User: An arginine in a loop of the bacterial bifunctional protein PyrR meets several side chains of a 75-residue minibinder. What does their interface look like?

Target: MELTFKTQLLDEQAVRRALTRIAHEIVEKNKGIEDIVLIGIKTRGIHLAERLGERINAIEGTRVPVGSIDITLYRDDLKEKAEQPQIHGHEIPVSIKDKKVILVDDVLYTGRTVRAALDALIDLGRPKQIQLAVLIDRGHRELPIRPDYVGKNVPTSQTEVVAVQVKEIDGEDKVVLLERA

Starting binder: DDDYYYDVSEKEPGYDEDGNFYILFKQELYRKDSDTPVMIEEVYLYLRDKDGNPMDSYYVKYYDENGNLIDEEYR

Computed backbone of the complex, before any changes:
């Protein structure tokens, strides 16, 4: 499947501002950071979660735990090639029991990646509350899942794809819109 | 939609009467000029049945601002 560049949705500064705003929203909505654990969904969600943790530390003066979950089964595109999700990322530094877990991902699409992450999370423990932060919500939900925190709502057509780039992997921070041929 | 926004207030694990496991969350639709929601969605996202097998279903209840059930959705 061929993807062609259509436009840039966010530059580096806009990504930074979105993450800073989300960090402030997290602190405000939860009235502090007590019992909060950030968990990034691999691959790019991990780096976004680490950045959110850094910004929250700058705001509150104290670190929140940051971990990750690796959902290596299939993605939103379907076909149950791996019949059961497997958690490869046991990089969660604290028990999630009775915690406020904030899942972090780069793009929210159908909701199926988030559902897989929720399923993986409950095998690790029973949190008190679960929240969801995404940099981009592109619409086309198949599950009734809404994020608690959103960097930008970008309504897309069925032939458009949102790609988030992060310095840690891609060498630069930006968000672009691509078109399927 | 310029005048409306959603506030997602909680996502909590739970079990229904048949032992099916779900995540319950409440999504409230607000007008930007009001402190009370115009609609409340209660979402039961089912993850596993009583035997631990994966489920792919959900149930949503829609309530008006007075707490009356006005619609529901199954998949």
């Amino acid at each position: 499947m061929e993807l062609t560049f259509k436009t840039q949705l966010l530059d580096e500064q806009a990504v930074r501002r979105a993450l800073t705003r989300i960090a402030h929203e997290i602190v405000e909505k939860n009235k502090g950071i007590e019992d909060i654990v950030l968990i990034g969904i691999k691959t790019r969600g991990i780096h976004l979660a680490e950045r959110l943790g850094e910004r929250i530390n700058a705001i509150e003066g104290t670190r929140v735990p940051v971990g990750s979950i690796d959902i290596t089964l299939y993605r939103d595109d379907l076909k149950e090639k791996a019949e059961q999700p497997q958690i490869h990322g046991h990089e969660i530094p604290v028990s999630i029991k009775d915690k406020k877990v904030i899942l972090v991902d780069d793009v929210l699409y159908t909701g199926r990646t988030v559902r897989a992450a929720l399923d993986a999370l409950i095998d690790l423990g029973r949190p008190k509350q679960i929240q969801l932060a995404v940099l981009i919500d592109r619409g086309h939900r198949e599950l009734p899942i809404r994020p608690d925190y959103v960097g930008k709502n970008v309504p897309t057509s069925q032939t458009e794809v949102v790609a988030v780039q992060v310095k840690e992997i891609d060498g630069e921070d930006k968000v672009v819109l691509l078109e399927r041929a | 939609d310029d005048d409306y926004y959603y506030d997602v207030s909680e996502k909590e694990p739970g079990y229904d009467e048949d032992g099916n496991f779900y995540i319950l969350f409440k999504q409230e639709l607000y007008r930007k000029d009001s402190d009370t929601p115009v609609m409340i969605e209660e979402v039961y996202l089912y993850l596993r049945d009583k035997d631990g097998n994966p489920m792919d279903s959900y149930y949503v209840k829609y309530y008006d601002e007075n707490g009356n059930l006005i619609d529901e959705e199954y998949r």

Model: That arginine is the target's Arg146, contacted by the binder's Tyr6, Val8 and Gln27. The binder's strands also cover the target's nonpolar Pro144 and Ile145, and a helical face bearing Arg115, Leu118, Asp119 and Ile122. All structures, gains and losses here are computed estimates, not measurements.

User: Does changing the binder's leucine 47 to phenylalanine improve binding?

Model: Yes, predicted binding improves, and this becomes the parent sequence. In strand 3, leucine lies against the target's Arg115, Leu118 and Ile122. Phenylalanine keeps those contacts and adds Asp119, though the backbone hydrogen bond to Arg115 goes. The broader ring probably covers the helix better.

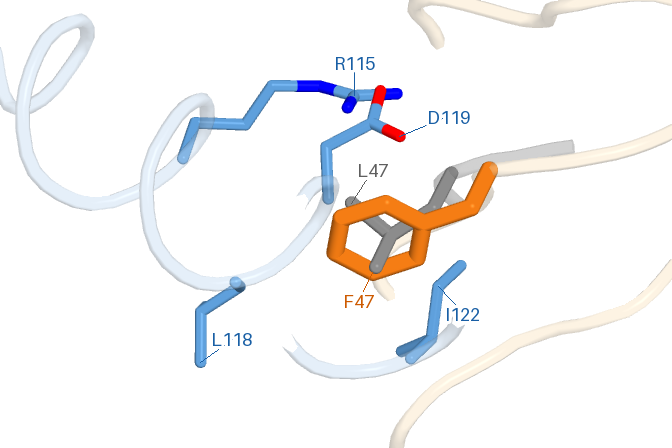
Leucine 47 (gray) to phenylalanine (orange), with target Arg115, Leu118, Asp119 and Ile122 in blue. These views use one predicted model apiece and draw its polar contacts as dashes; a bond that most other predictions lack is treated as absent in the text.

User: Is glutamine 27 to arginine expected to enhance or reduce affinity?

Model: It is expected to reduce it, so glutamine stays. This strand 2 residue hydrogen-bonds to the backbone of target Arg146. Arginine loses that bond and brings two positive charges together, which likely repel.

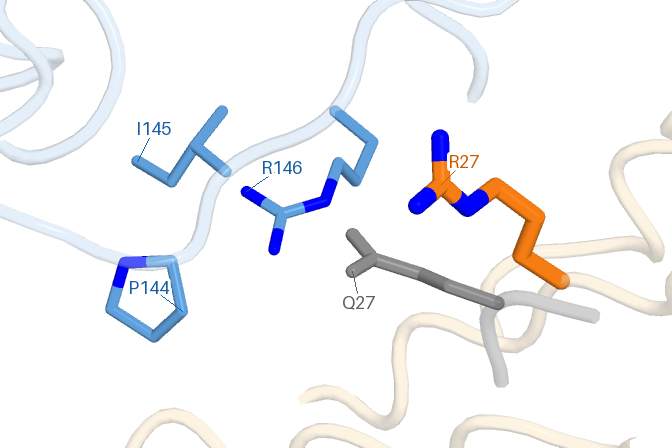
Glutamine 27 to arginine, with target Pro144, Ile145 and Arg146.

User: What consequence does lysine 11 to phenylalanine have, together with glutamine 27 to histidine?

Model: Predicted binding becomes stronger, and both changes carry forward. Lys11, in strand 1, has no stable contact in the parent sequence, whereas phenylalanine lies along target Pro127, Lys128, Gln129 and Ile130. Histidine stays against target Arg146 without glutamine's hydrogen bond. The new packing may help, but neither change is tested alone.

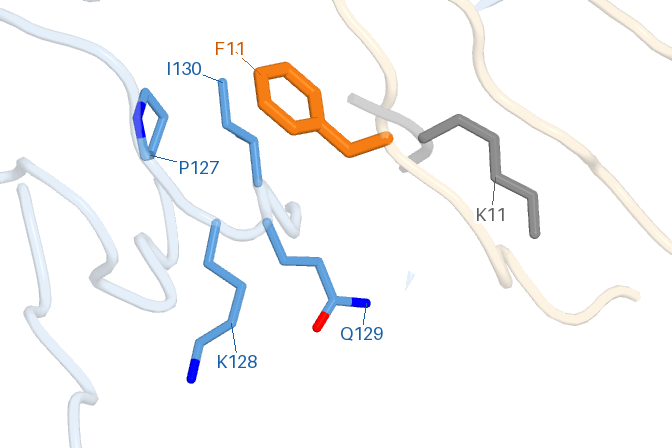
Lysine 11 to phenylalanine, with target Pro127 through Ile130.

User: Does tyrosine 6 to glutamate improve binding?

Model: No, it makes predicted binding far worse and is dropped. The strand 1 tyrosine both hydrogen-bonds to target Arg146 and rests against it. Glutamate offers a salt bridge instead, which apparently cannot replace the ring's fit against the arginine.

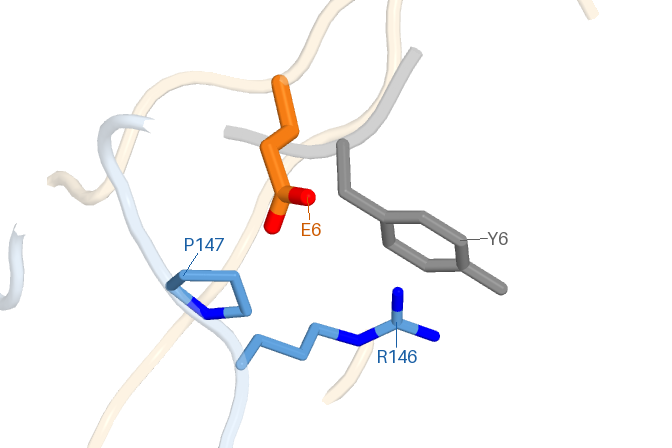
Tyrosine 6 to glutamate, with target Arg146 and Pro147.

User: Would histidine 27 to leucine plus phenylalanine 47 to glutamine raise or lower affinity?

Model: The pair is expected to lower it sharply, so neither is kept. In the parent sequence, histidine touches target Arg146 and phenylalanine covers the target helix. The variant cannot be placed reliably on the target, so there are no new contacts to interpret, and the blame cannot be divided.

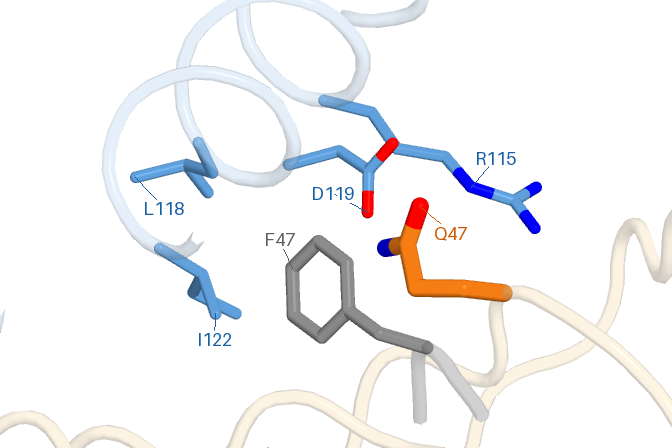
Phenylalanine 47 to glutamine, with target Arg115, Leu118, Asp119 and Ile122.

User: What does glutamate 41 to aspartate do to binding?

Model: Modelled binding weakens, and glutamate stays. From strand 3, it forms a salt bridge with target Arg146, which aspartate only grazes. The charge is the same, so the shorter reach is the likely cause.

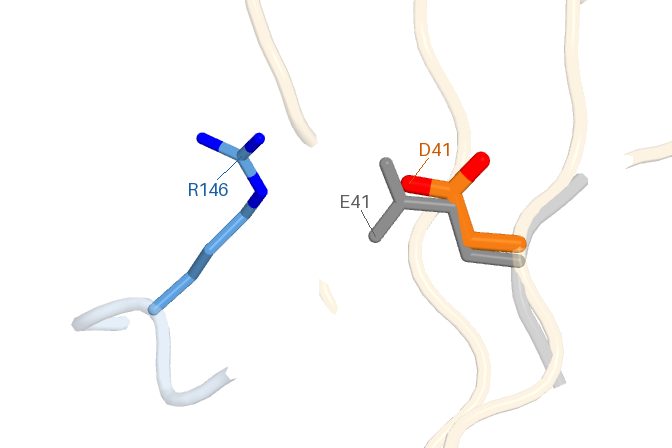
Glutamate 41 to aspartate, with target Arg146.

User: Does returning phenylalanine 47 to leucine help?

Model: No, predicted binding is worse, so phenylalanine remains. Leucine regains the backbone hydrogen bond to target Arg115 but loses touch with Leu118. As in the first round, covering the helix seems to matter more than that bond.

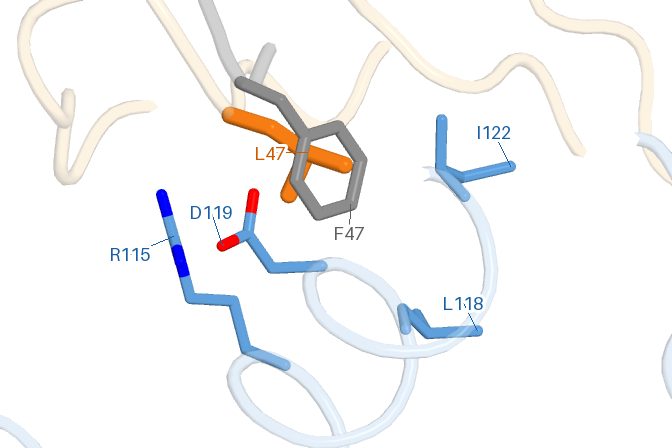
Phenylalanine 47 to leucine, with target Arg115, Leu118, Asp119 and Ile122.

User: Is leucine 45 to glycine expected to enhance or reduce affinity?

Model: It is expected to reduce it greatly, and is discarded. Leucine in strand 3 sits against target Ile145, while glycine makes no lasting contact, and the binder's Tyr6 also loses its hydrogen bond to target Arg146. Glycine may leave a gap and loosen the strand.

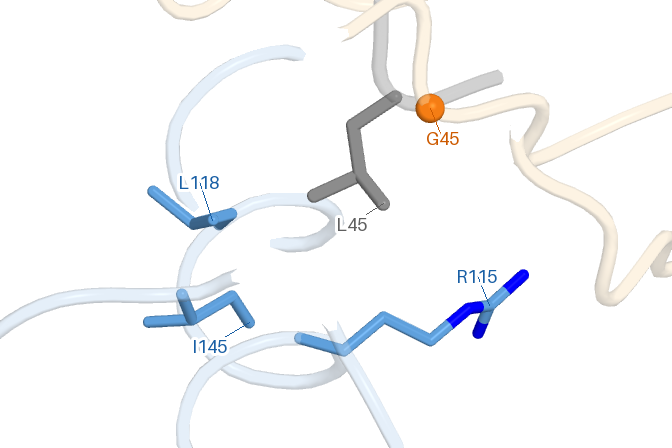
Leucine 45 to glycine, with target Arg115, Leu118 and Ile145.

User: What follows from tyrosine 15 to glutamine combined with leucine 45 to phenylalanine?

Model: Computed binding becomes much weaker, and the parent sequence stands. Position 15, in strand 1, has no steady hold on the target with either residue. Phenylalanine reaches beyond target Ile145 to Arg115, Leu118 and Pro144, but binder Phe21 leaves target Ile122, and binder Asp56 loses its salt bridge to target Arg112. The ring may crowd its neighbors, or the tyrosine may support the fold; this round cannot tell which.

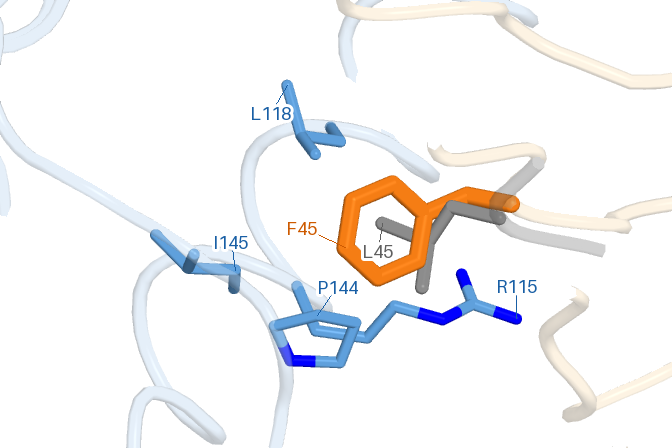
Leucine 45 to phenylalanine, with target Arg115, Leu118, Pro144 and Ile145.

User: Does tyrosine 46 to alanine improve binding?

Model: No, it worsens predicted binding, so tyrosine stays. Both residues hydrogen-bond to target Arg115 through the strand 3 backbone, and the contacts do not explain the loss.

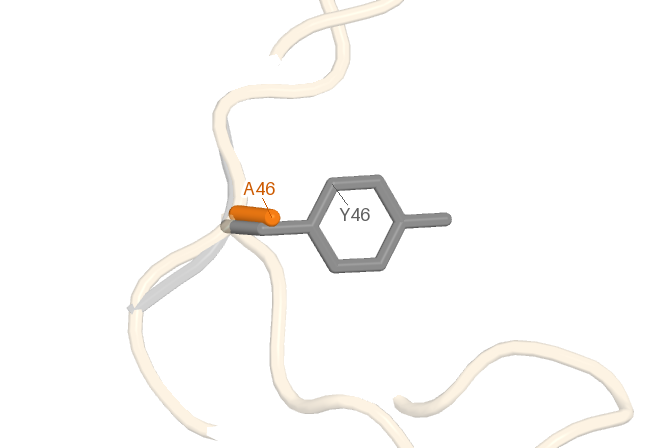
Tyrosine 46 to alanine, with no target residue near enough to draw.

User: Should phenylalanine 11 to tyrosine raise or lower affinity?

Model: It is expected to raise it, and tyrosine joins the parent sequence. Both rings lie along target Pro127 through Ile130, while binder Leu45 now also meets target Pro144. No hydrogen bond to the target appears for the added hydroxyl, so the reason is uncertain, perhaps a small shift in seating.

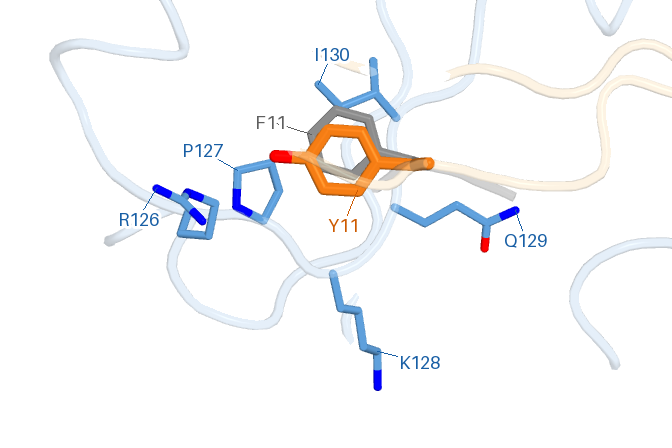
Phenylalanine 11 to tyrosine, with target Arg126 through Ile130.

User: What consequence does tyrosine 6 to glutamine have?

Model: Predicted binding becomes weaker, so tyrosine is kept. Glutamine still touches and hydrogen-bonds to target Arg146, but binder Val8 loses contact with that arginine. As with glutamate, a polar contact seems a poor substitute for the flat ring.

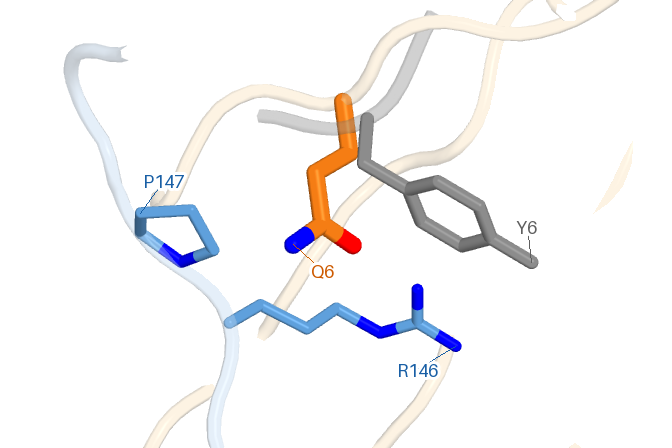
Tyrosine 6 to glutamine, with target Arg146 and Pro147.

User: In this parent sequence, does phenylalanine 47 to leucine improve binding?

Model: No, predicted binding weakens again, and the change is dropped. The ring spans target Arg115, Leu118, Asp119 and Ile122, whereas leucine touches only Arg115. It gains a backbone hydrogen bond there, but binder Tyr46 and Asp56 lose their links to that arginine, suggesting the ring helps position its neighbors.

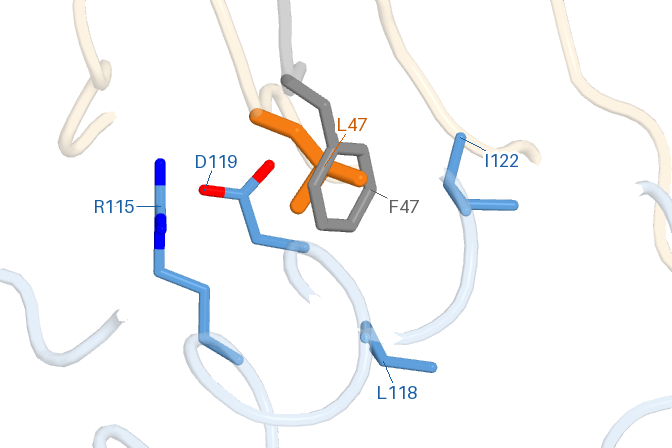
Phenylalanine 47 to leucine, with target Arg115, Leu118, Asp119 and Ile122.

User: Is phenylalanine 47 to isoleucine expected to enhance or reduce affinity?

Model: It is expected to reduce it, so phenylalanine stays. Isoleucine touches target Arg115 and Asp119 but misses Leu118 and Ile122, and gains and loses the same links to Arg115 as leucine. Being nonpolar is apparently not enough without the ring's reach.

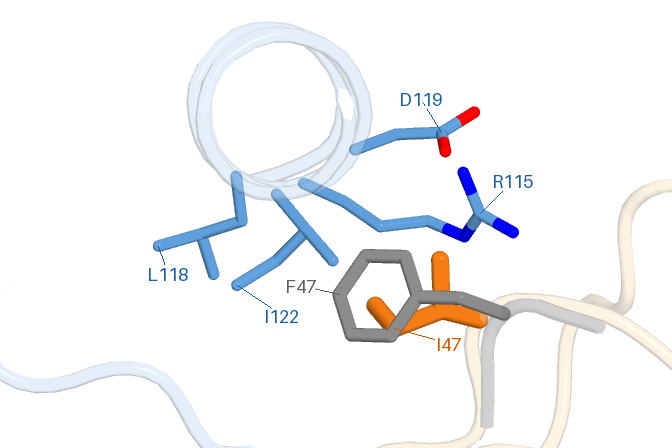
Phenylalanine 47 to isoleucine, with target Arg115, Leu118, Asp119 and Ile122.

User: How does methionine 55 to asparagine affect binding?

Model: Modelled binding weakens, and methionine remains. Either residue hydrogen-bonds to target Arg115 through the backbone of this binder loop, so that contact does not explain it. The cost may be indirect, since binder Val8, Leu45 and Asp56 lose contacts with target Arg146, Pro144 and Arg115, respectively.

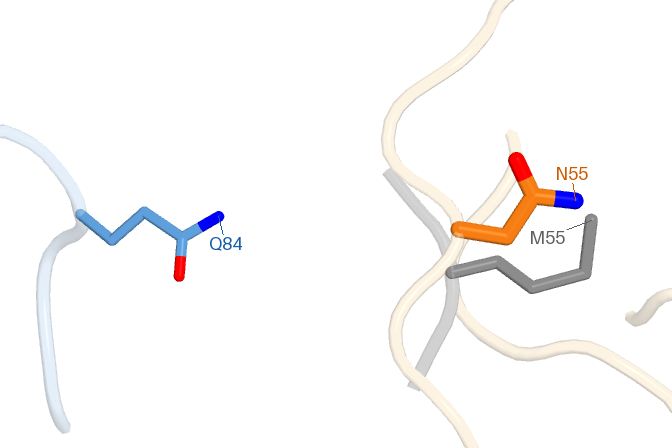
Methionine 55 to asparagine, with target Gln84.

User: Which design comes out best, and what does this target want from a binder?

Model: The best carries lysine 11 to tyrosine, glutamine 27 to histidine and leucine 47 to phenylalanine. It is predicted to bind far better than the start, with a confidently modelled interface.

Final binder: DDDYYYDVSEYEPGYDEDGNFYILFKHELYRKDSDTPVMIEEVYLYFRDKDGNPMDSYYVKYYDENGNLIDEEYR

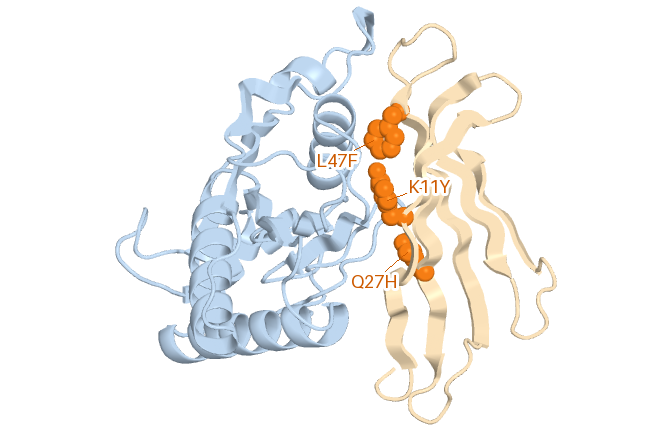
The final complex, with the target pale blue, the binder pale orange and the changed side chains as orange spheres.

The predictions favor aromatic rings at three binder positions: Phe47 across the target helix, Tyr11 along target Pro127 through Ile130, and Tyr6 against target Arg146. Beside that arginine they favor the binder's Glu41, long enough for a salt bridge, and accept His27. They also favor keeping binder Leu45 on target Pro144 and Ile145 and, for less evident reasons, binder Tyr46 and Met55.

They disfavor a positive charge at position 27, smaller side chains at 41 or 47, glycine at 45, and trading the ring at 6 for a flexible polar side chain.